# Changing a minibinder against the acetolactate synthase small subunit

The target is a bacterial acetolactate synthase small subunit: MEKHVLSVLVKNSSGVLSRVSGLFSRRGYNIDSLTVGRTEDPLISRMTITLMGDENVLEQVKKQLNKLEDVIRVINFKADDSVYRELVLIKVKANAENRAAINETVNIFRSKIIDLSTDTLTIELTGDENKISALINLMEEYGIEELVRTGVTALQRGEKTIRNSIESY

The starting binder is a 63-residue miniprotein: DPNLTPEERLERRAAALLRIMGMLARRIRENPGDGEVVENLASSYEYLADQFTETIRELRREQ

In silico complex, binder last:
């Protein structure tokens, strides 16, 4: 069982998100996250989908997505050829005894305290999976009241773009 | 701290990374019977060790 990151270009049309999500729901694929946003072309959106499965599941997902009328391109991003980022917000228990230690860790991760109360600190971190997992593990010592995350977004490294593949003519 | 030199910032970062890694090592020792917990904490330790190594490399470039 491996984690895969798919980058999907879709037409920015009514119902496209519903059709993509319906495909995953009906087939029972294990989706960790799905993000979507407009690209530099306002008529086109980019979806970033993380899923768990073997190579057969991955190829099946790619084939099913490509059958959808609104799907322009599907690319599986390789970890060694891509950058992944996710934003998380973490609310941790804090008091006079541990606040300095929490702040030191926040600074080490080059993250930010975005809210303070007498009993909590809220931390903002953007990073890859390893960085986010490490911060979460450290904050669990103090107690996590709640955590929210956006889901992964990604681009290929270097000069590659999803447009390059499309425009290779 | 806005008054620190780049070298001083790197030195403090390296020291803080070592303290945090020590905290993880202690937590691993305190949870010897839970292999999943130990593996997860060890992965976090490895991440911080990589950050420490990079910090030392940057410090050498400043010198």
């Amino acid at each position: 069982m491996e984690k895969h990151v798919l980058s999907v270009l879709v037409k920015n049309s009514s119902g496209v998100l519903s059709r993509v999500s319906g495909l995953f729901s009906r087939r029972g694929y294990n989706i960790d996250s799905l993000t979507v946003g407009r690209t530099e072309d306002p008529l086109i959106s980019r979806m970033t989908i993380t899923l768990m499965g073997d190579e057969n599941v991955l190829e099946q997902v790619k084939k099913q997505l490509n059958k959808l009328e609104d799907v322009i391109r599907v690319i599986n991003f390789k970890a060694d050829d891509s950058v992944y980022r996710e934003l998380v917000l973490i609310k941790v228990k804090a008091n006079a005894e541990n606040r300095a230690a929490i702040n030191e860790t926040v600074n080490i991760f080059r993250s930010k305290i975005i809210d303070l109360s007498t009993d909590t600190l809220t931390i903002e971190l953007t990073g890859d999976e390893n960085k986010i997992s490490a911060l979460i593990n450290l904050m669990e010592e103090y107690g996590i009241e709640e955590l929210v995350r956006t889901g992964v977004t990604a681009l290929q490294r270097g000069e590659k773009t999803i447009r390059n593949s499309i425009e290779s003519y | 701290d806005p008054n620190l030199t780049p070298e001083e910032r790197l030195e403090r970062r390296a020291a803080a990374l070592l303290r945090i890694m020590g905290m993880l090592a202690r937590r691993i020792r305190e949870n010897p019977g839970d292999g999943e917990v130990v593996e997860n904490l060890a992965s976090s330790y490895e991440y911080l060790a990589d950050q420490f190594t990079e910090t030392i490399r940057e410090l050498r470039r400043e010198q």

The site is a helical surface of the target, where hydrophobic I108, F109, A134 and L138 lie among polar residues such as E104, N137 and E141. The binder's first helix runs past I108 and L138, and its second past F109, A134 and N137.

All structures and binding outcomes here are computer predictions, not measurements. Each trial changes the best design so far, called the parent, and is compared with it.

## Trial 1: R13→D

With R13→D, the binder's predicted hold on the target is about the same. R13, in the first helix, hydrogen-bonds to the backbone of target I108 but lies near the like-charged target R110. Aspartate gives up both the bond and the repulsion and rests against I108, so gain and loss may cancel. The parent stays.

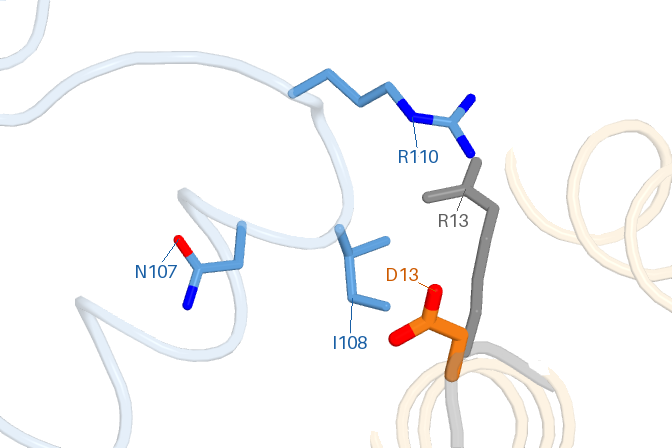
R13→D near target N107, I108 and R110, with the old side chain gray, the new one orange and target residues blue. Dashes in these pictures mark polar contacts in a single prediction; the text counts only contacts that most of the models share.

## Trial 2: A16→D + R19→Q + L48→K

A16→D + R19→Q + L48→K leaves the predicted hold far looser, with no reliable pose. In the parent, A16 touches target E104 and I108, R19 forms a salt bridge with E104, and L48 covers target F109. Removing that bridge and placing charges beside hydrophobic surface could each hurt.

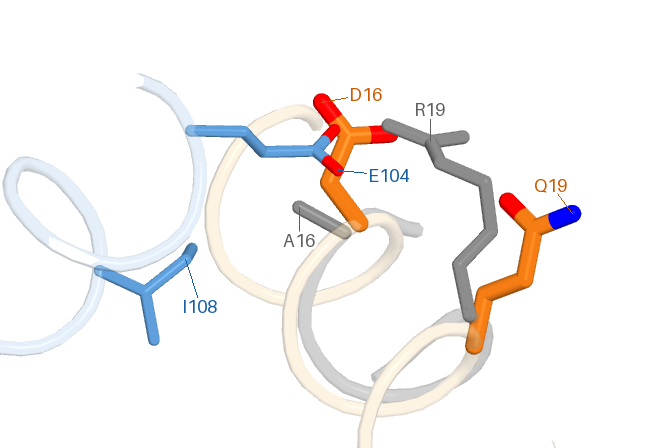
A16→D + R19→Q overlaid on the parent's pose, near target E104 and I108.

## Trial 3: L24→I

The binder with L24→I is predicted to be a comparable hit to the parent. Either side chain lies against target L138 from the first helix. Nearby contacts shuffle, with binder S44 trading its hydrogen bond to target N137 for one to the A134 backbone. The change is not kept.

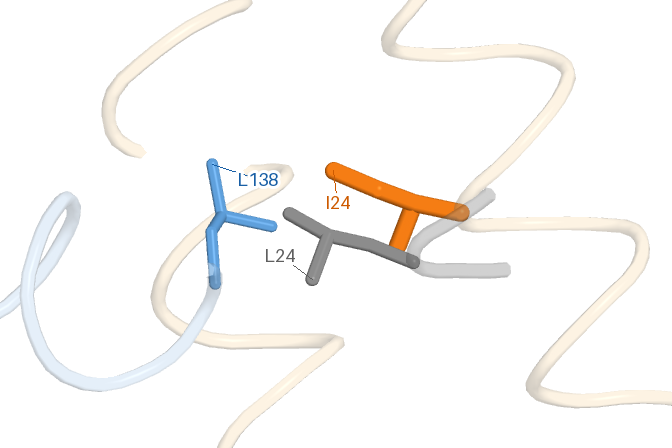
L24→I beside target L138.

## Trial 4: L48→S

Applied to this binder, L48→S is predicted to be detrimental to binding, and the pose becomes uncertain. Leucine in the second helix covers target F109, which a small, polar serine probably cannot do.

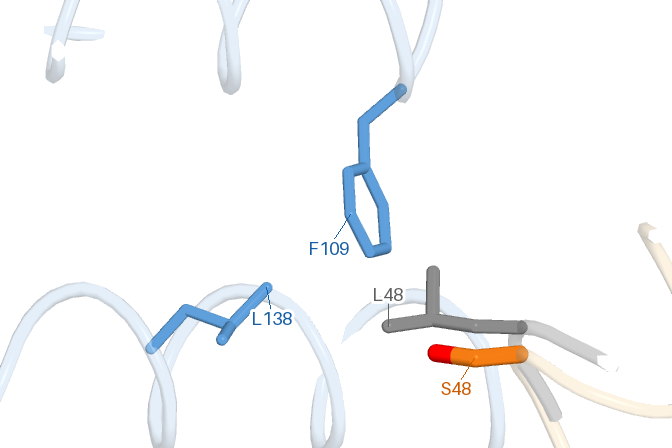
L48→S near target F109 and L138.

## Trial 5: A16→I + N40→Y + Y47→H

The A16→I + N40→Y + Y47→H variant is dropped, with far worse predicted binding and no dependable pose. In the parent, A16 meets target E104 and I108, N40 hydrogen-bonds to target N137, and Y47 lies across target F109, N130, K131 and A134. Disturbing the second helix's contacts may matter, but no change is isolated.

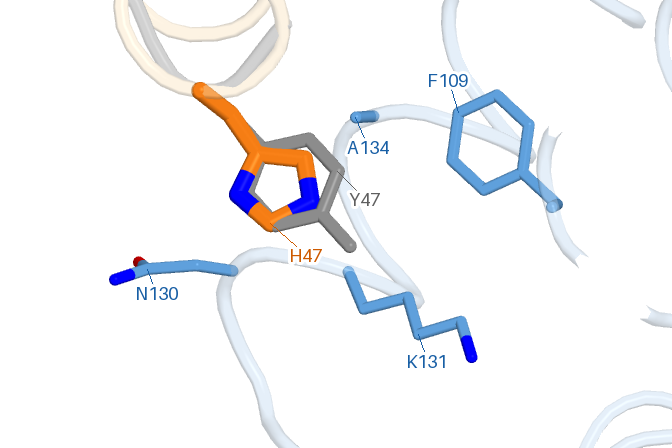
Y47→H overlaid on the parent's pose, near target F109, N130, K131 and A134.

## Trial 6: R13→K + L24→F + S44→D

With R13→K + L24→F + S44→D, the predicted hold loosens greatly and no pose is convincing. The parent's R13 bonds to the target I108 backbone, L24 touches target L138, and S44 fits against target A134 while bonding to N137. A bulky ring at 24 or a charge at 44 may suit these close quarters poorly.

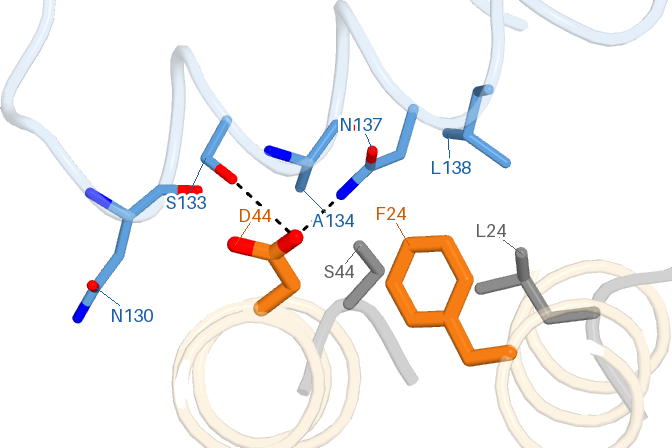
S44→D + L24→F near target N130, S133, A134, N137 and L138.

## Trial 7: I20→L

I20→L leaves the predicted hold far tighter. Both residues reach from the first helix to target T105, I108 and L138, so the contacts alone do not explain the gain. Leucine branches farther from the backbone and favors helices more, which may improve the fit. This becomes the parent.

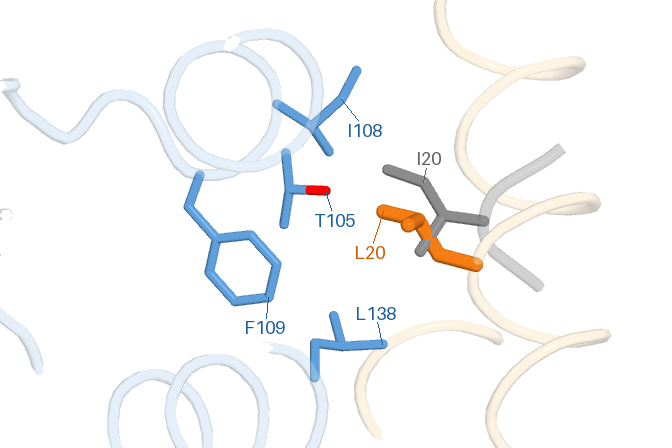
I20→L among target T105, I108, F109 and L138.

## Trial 8: R13→Q + A16→D + L17→M

The binder with R13→Q + A16→D + L17→M is a weaker predicted hit than the parent. Q13 loses arginine's bond to the target I108 backbone, while M17 keeps leucine's contact with I108. D16 still touches I108 but brings a negative charge near target E104, a plausible cost.

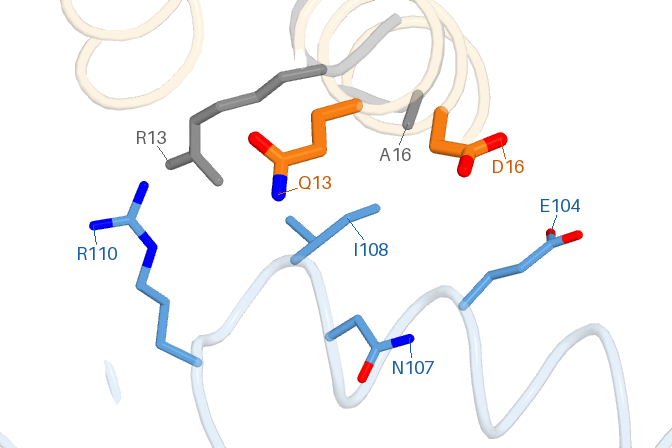
A16→D + R13→Q near target E104, N107, I108 and R110.

## Trial 9: L17→Y + R19→Q + L24→M

Here, L17→Y + R19→Q + L24→M is predicted to be highly detrimental to binding. Y17 adds a backbone hydrogen bond to its contact with target I108, and M24 reaches target N137 as well as L138. However, Q19 loses the salt bridge to target E104, and binder L20 slips off I108. These losses may outweigh the additions.

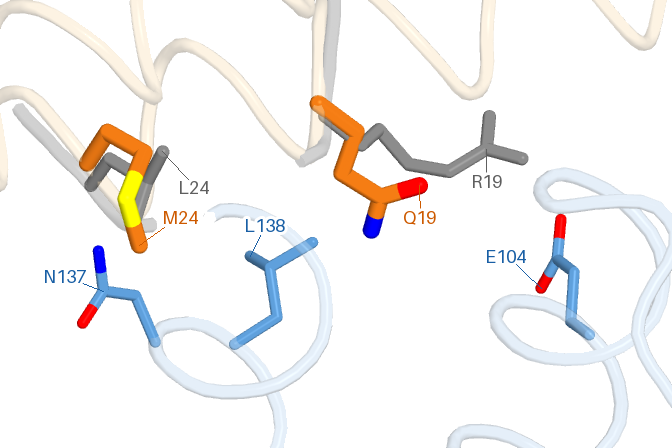
L24→M + R19→Q near target E104, N137 and L138.

## Trial 10: V37→R

The V37→R variant is a keeper, predicted to bind better. Valine in the second helix has no lasting target contact, whereas the long, positive arginine forms a salt bridge with target E140. That pairing is the likely benefit, and the variant becomes the parent.

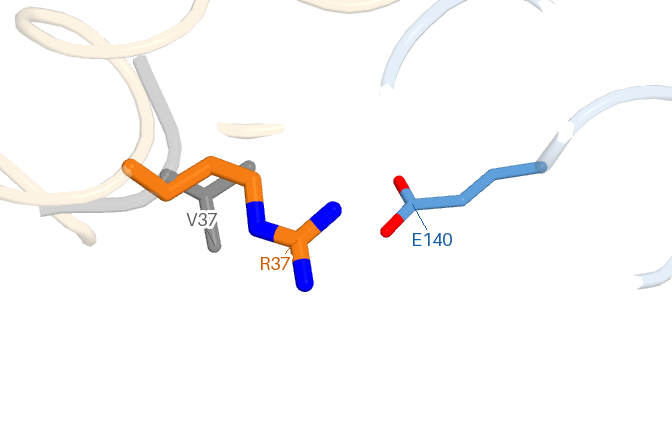
V37→R beside target E140.

## Trial 11: M21→Q

With M21→Q, the predicted hold loosens sharply and the pose is unresolved. M21, in the first helix, has no steady contact with the target, so the interface does not explain this. Methionine may instead support the binder's own fold.

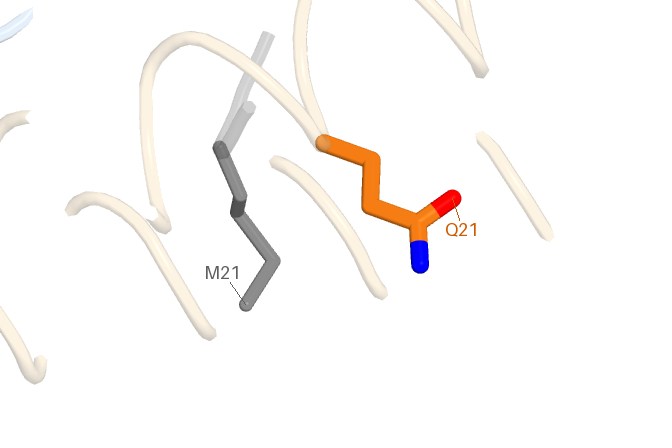
M21→Q, with no target residue close enough to draw.

## Trial 12: A16→I + R27→M + P32→A

A16→I + R27→M + P32→A leaves the predicted hold tighter. I16 meets target E104 and I108, as alanine does, with more hydrophobic surface. M27 rests against target E141, giving up arginine's salt bridge to E140 and bond to the N137 backbone. Loop position 32 stays clear of the target. Better packing may be responsible, though no single change can be credited. All three enter the new parent.

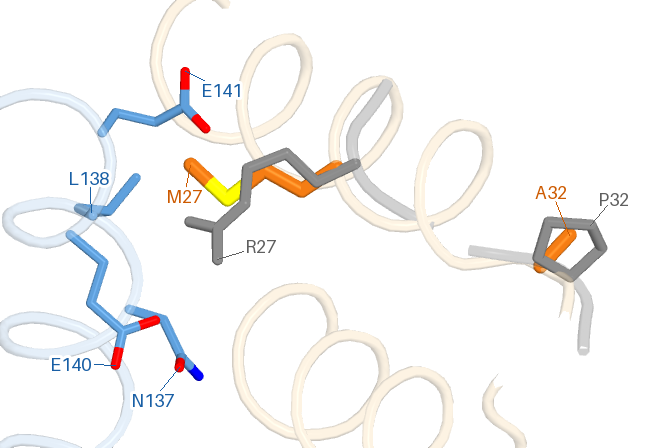
R27→M + P32→A, with target N137, L138, E140 and E141.

## Trial 13: L41→Q

The binder with L41→Q is a weaker predicted hit than the parent. Leucine in the second helix presses against target N137, whereas glutamine only grazes it. Even beside a polar target residue, nonpolar packing appears more useful here.

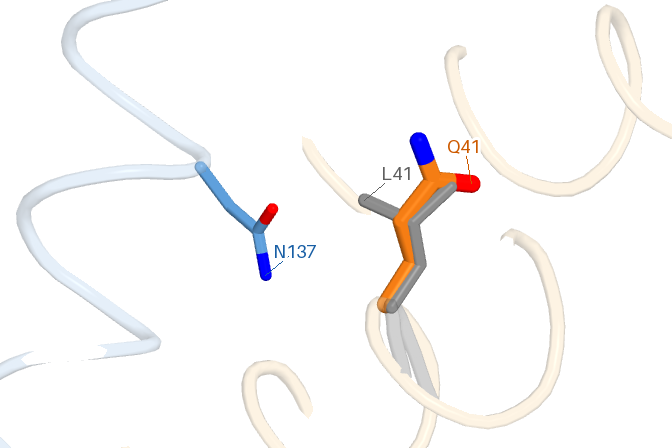
L41→Q beside target N137.

## Trial 14: L20→R

In this binder, L20→R is predicted to be severely detrimental to binding, leaving no trustworthy pose. The parent's leucine nestles against target T105 and L138. Arginine would probably bury a long, charged side chain in that largely hydrophobic patch.

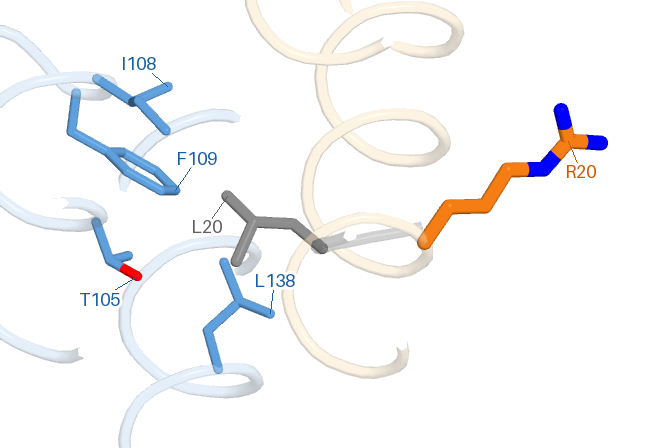
L20→R among target T105, I108, F109 and L138.

## Trial 15: R12→A + R26→H + Y47→N

The R12→A + R26→H + Y47→N variant is dropped, predicted to bind far worse and without a settled pose. It removes the arginines that bridge to target E104 and E141, respectively, and the ring lying over target F109 and A134. Their separate costs are unknown.

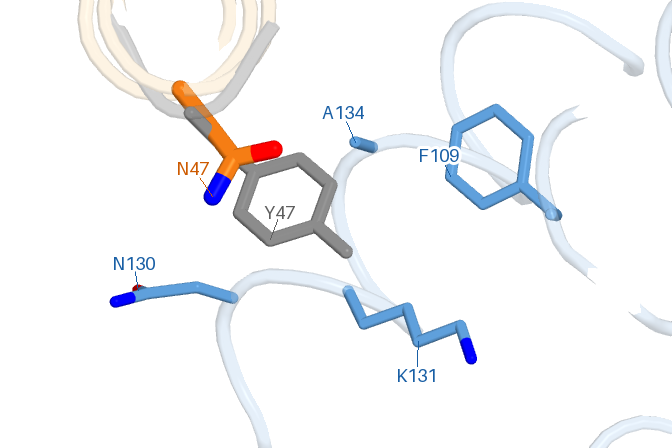
Y47→N near target F109, N130, K131 and A134.

## Trial 16: L41→A

With L41→A, the predicted hold loosens greatly. Alanine scarcely reaches target N137, binder N40 now bonds to N137 through backbone, and binder M27 leaves target E141. Together with the glutamine result, this suggests that leucine's hydrophobic bulk helps seat the binder.

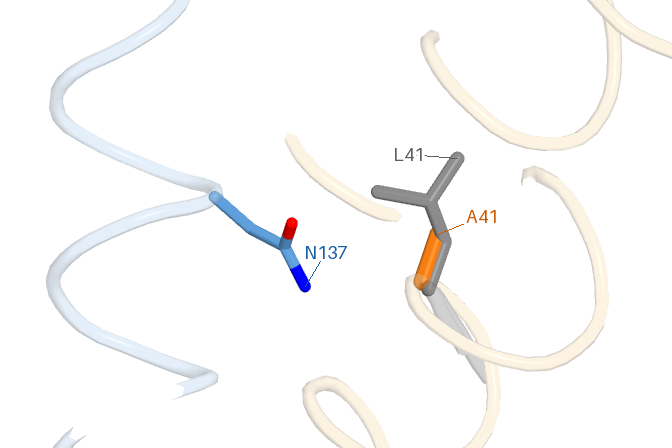
L41→A beside target N137.

## Trial 17: Y47→L

Y47→L leaves the predicted hold much as it was. Leucine loses tyrosine's contact with target F109 and only brushes N130, K131 and A134. Binder L20 gains contact with target I108, while R13 loses its bond there. The ring seems dispensable, which cautions against blaming position 47 for the earlier combined losses. The parent stays.

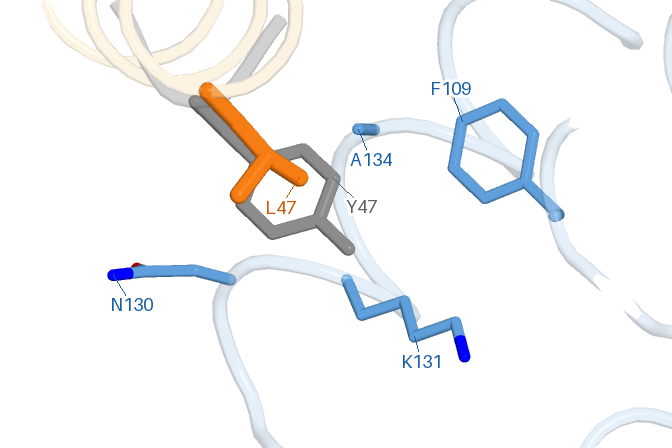
Y47→L near target F109, N130, K131 and A134.

## Trial 18: L41→F + S44→D + Y47→F

The binder with L41→F + S44→D + Y47→F is a far weaker predicted hit, with no credible pose. The changes replace the leucine against target N137, put a charge where serine meets target A134 and N137, and remove tyrosine's hydroxyl. Both variants containing S44→D fare very poorly, making it a suspect, though it is never tried alone.

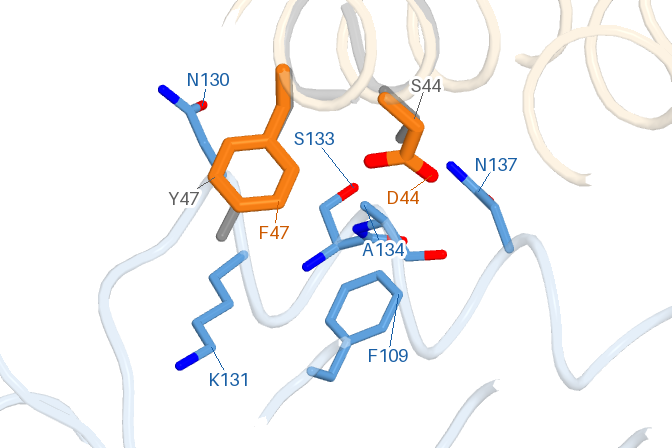
Y47→F + S44→D overlaid on the parent's pose, near target F109, N130, K131, S133, A134 and N137.

## The resulting design

The best design comes from trial 12 and carries A16→I + I20→L + R27→M + P32→A + V37→R: DPNLTPEERLERRAAILLRLMGMLARMIRENAGDGERVENLASSYEYLADQFTETIRELRREQ

It is predicted to bind far better than the starting binder, with a confidently modelled interface.

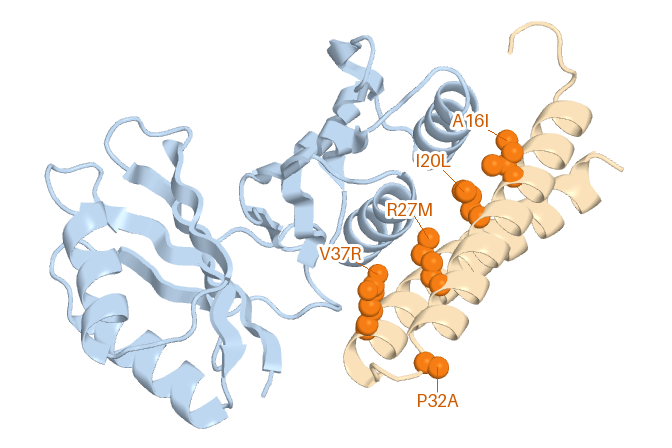
The final complex, with the target pale blue, the binder pale orange and side chains that differ from the start as orange spheres.

## What this target wants

The predictions favor a hydrophobic center. Binder L20, against target T105 and L138, gives the clearest gain. Around it, I16 and L17 cover target I108, leucine or isoleucine at 24 meets L138, and L48 covers F109. Position 41 favors leucine against target N137, while 47 accepts tyrosine or leucine.

At the edges, the modelled binder pairs R12 and R19 with target E104, and R26 with E141. Arginine at 37 helps when introduced, although its bridge to target E140 is not among the final contacts. The small polar binder residues N40 and S44 hydrogen-bond to target N137.

The predictions argue against arginine at 20, serine at 48, glutamine or alanine at 41, and glutamine at 21, even though that position makes no steady target contact. Aspartate at 16 or 44 and loss of R19 also look unfavorable, but that evidence comes only from combined changes.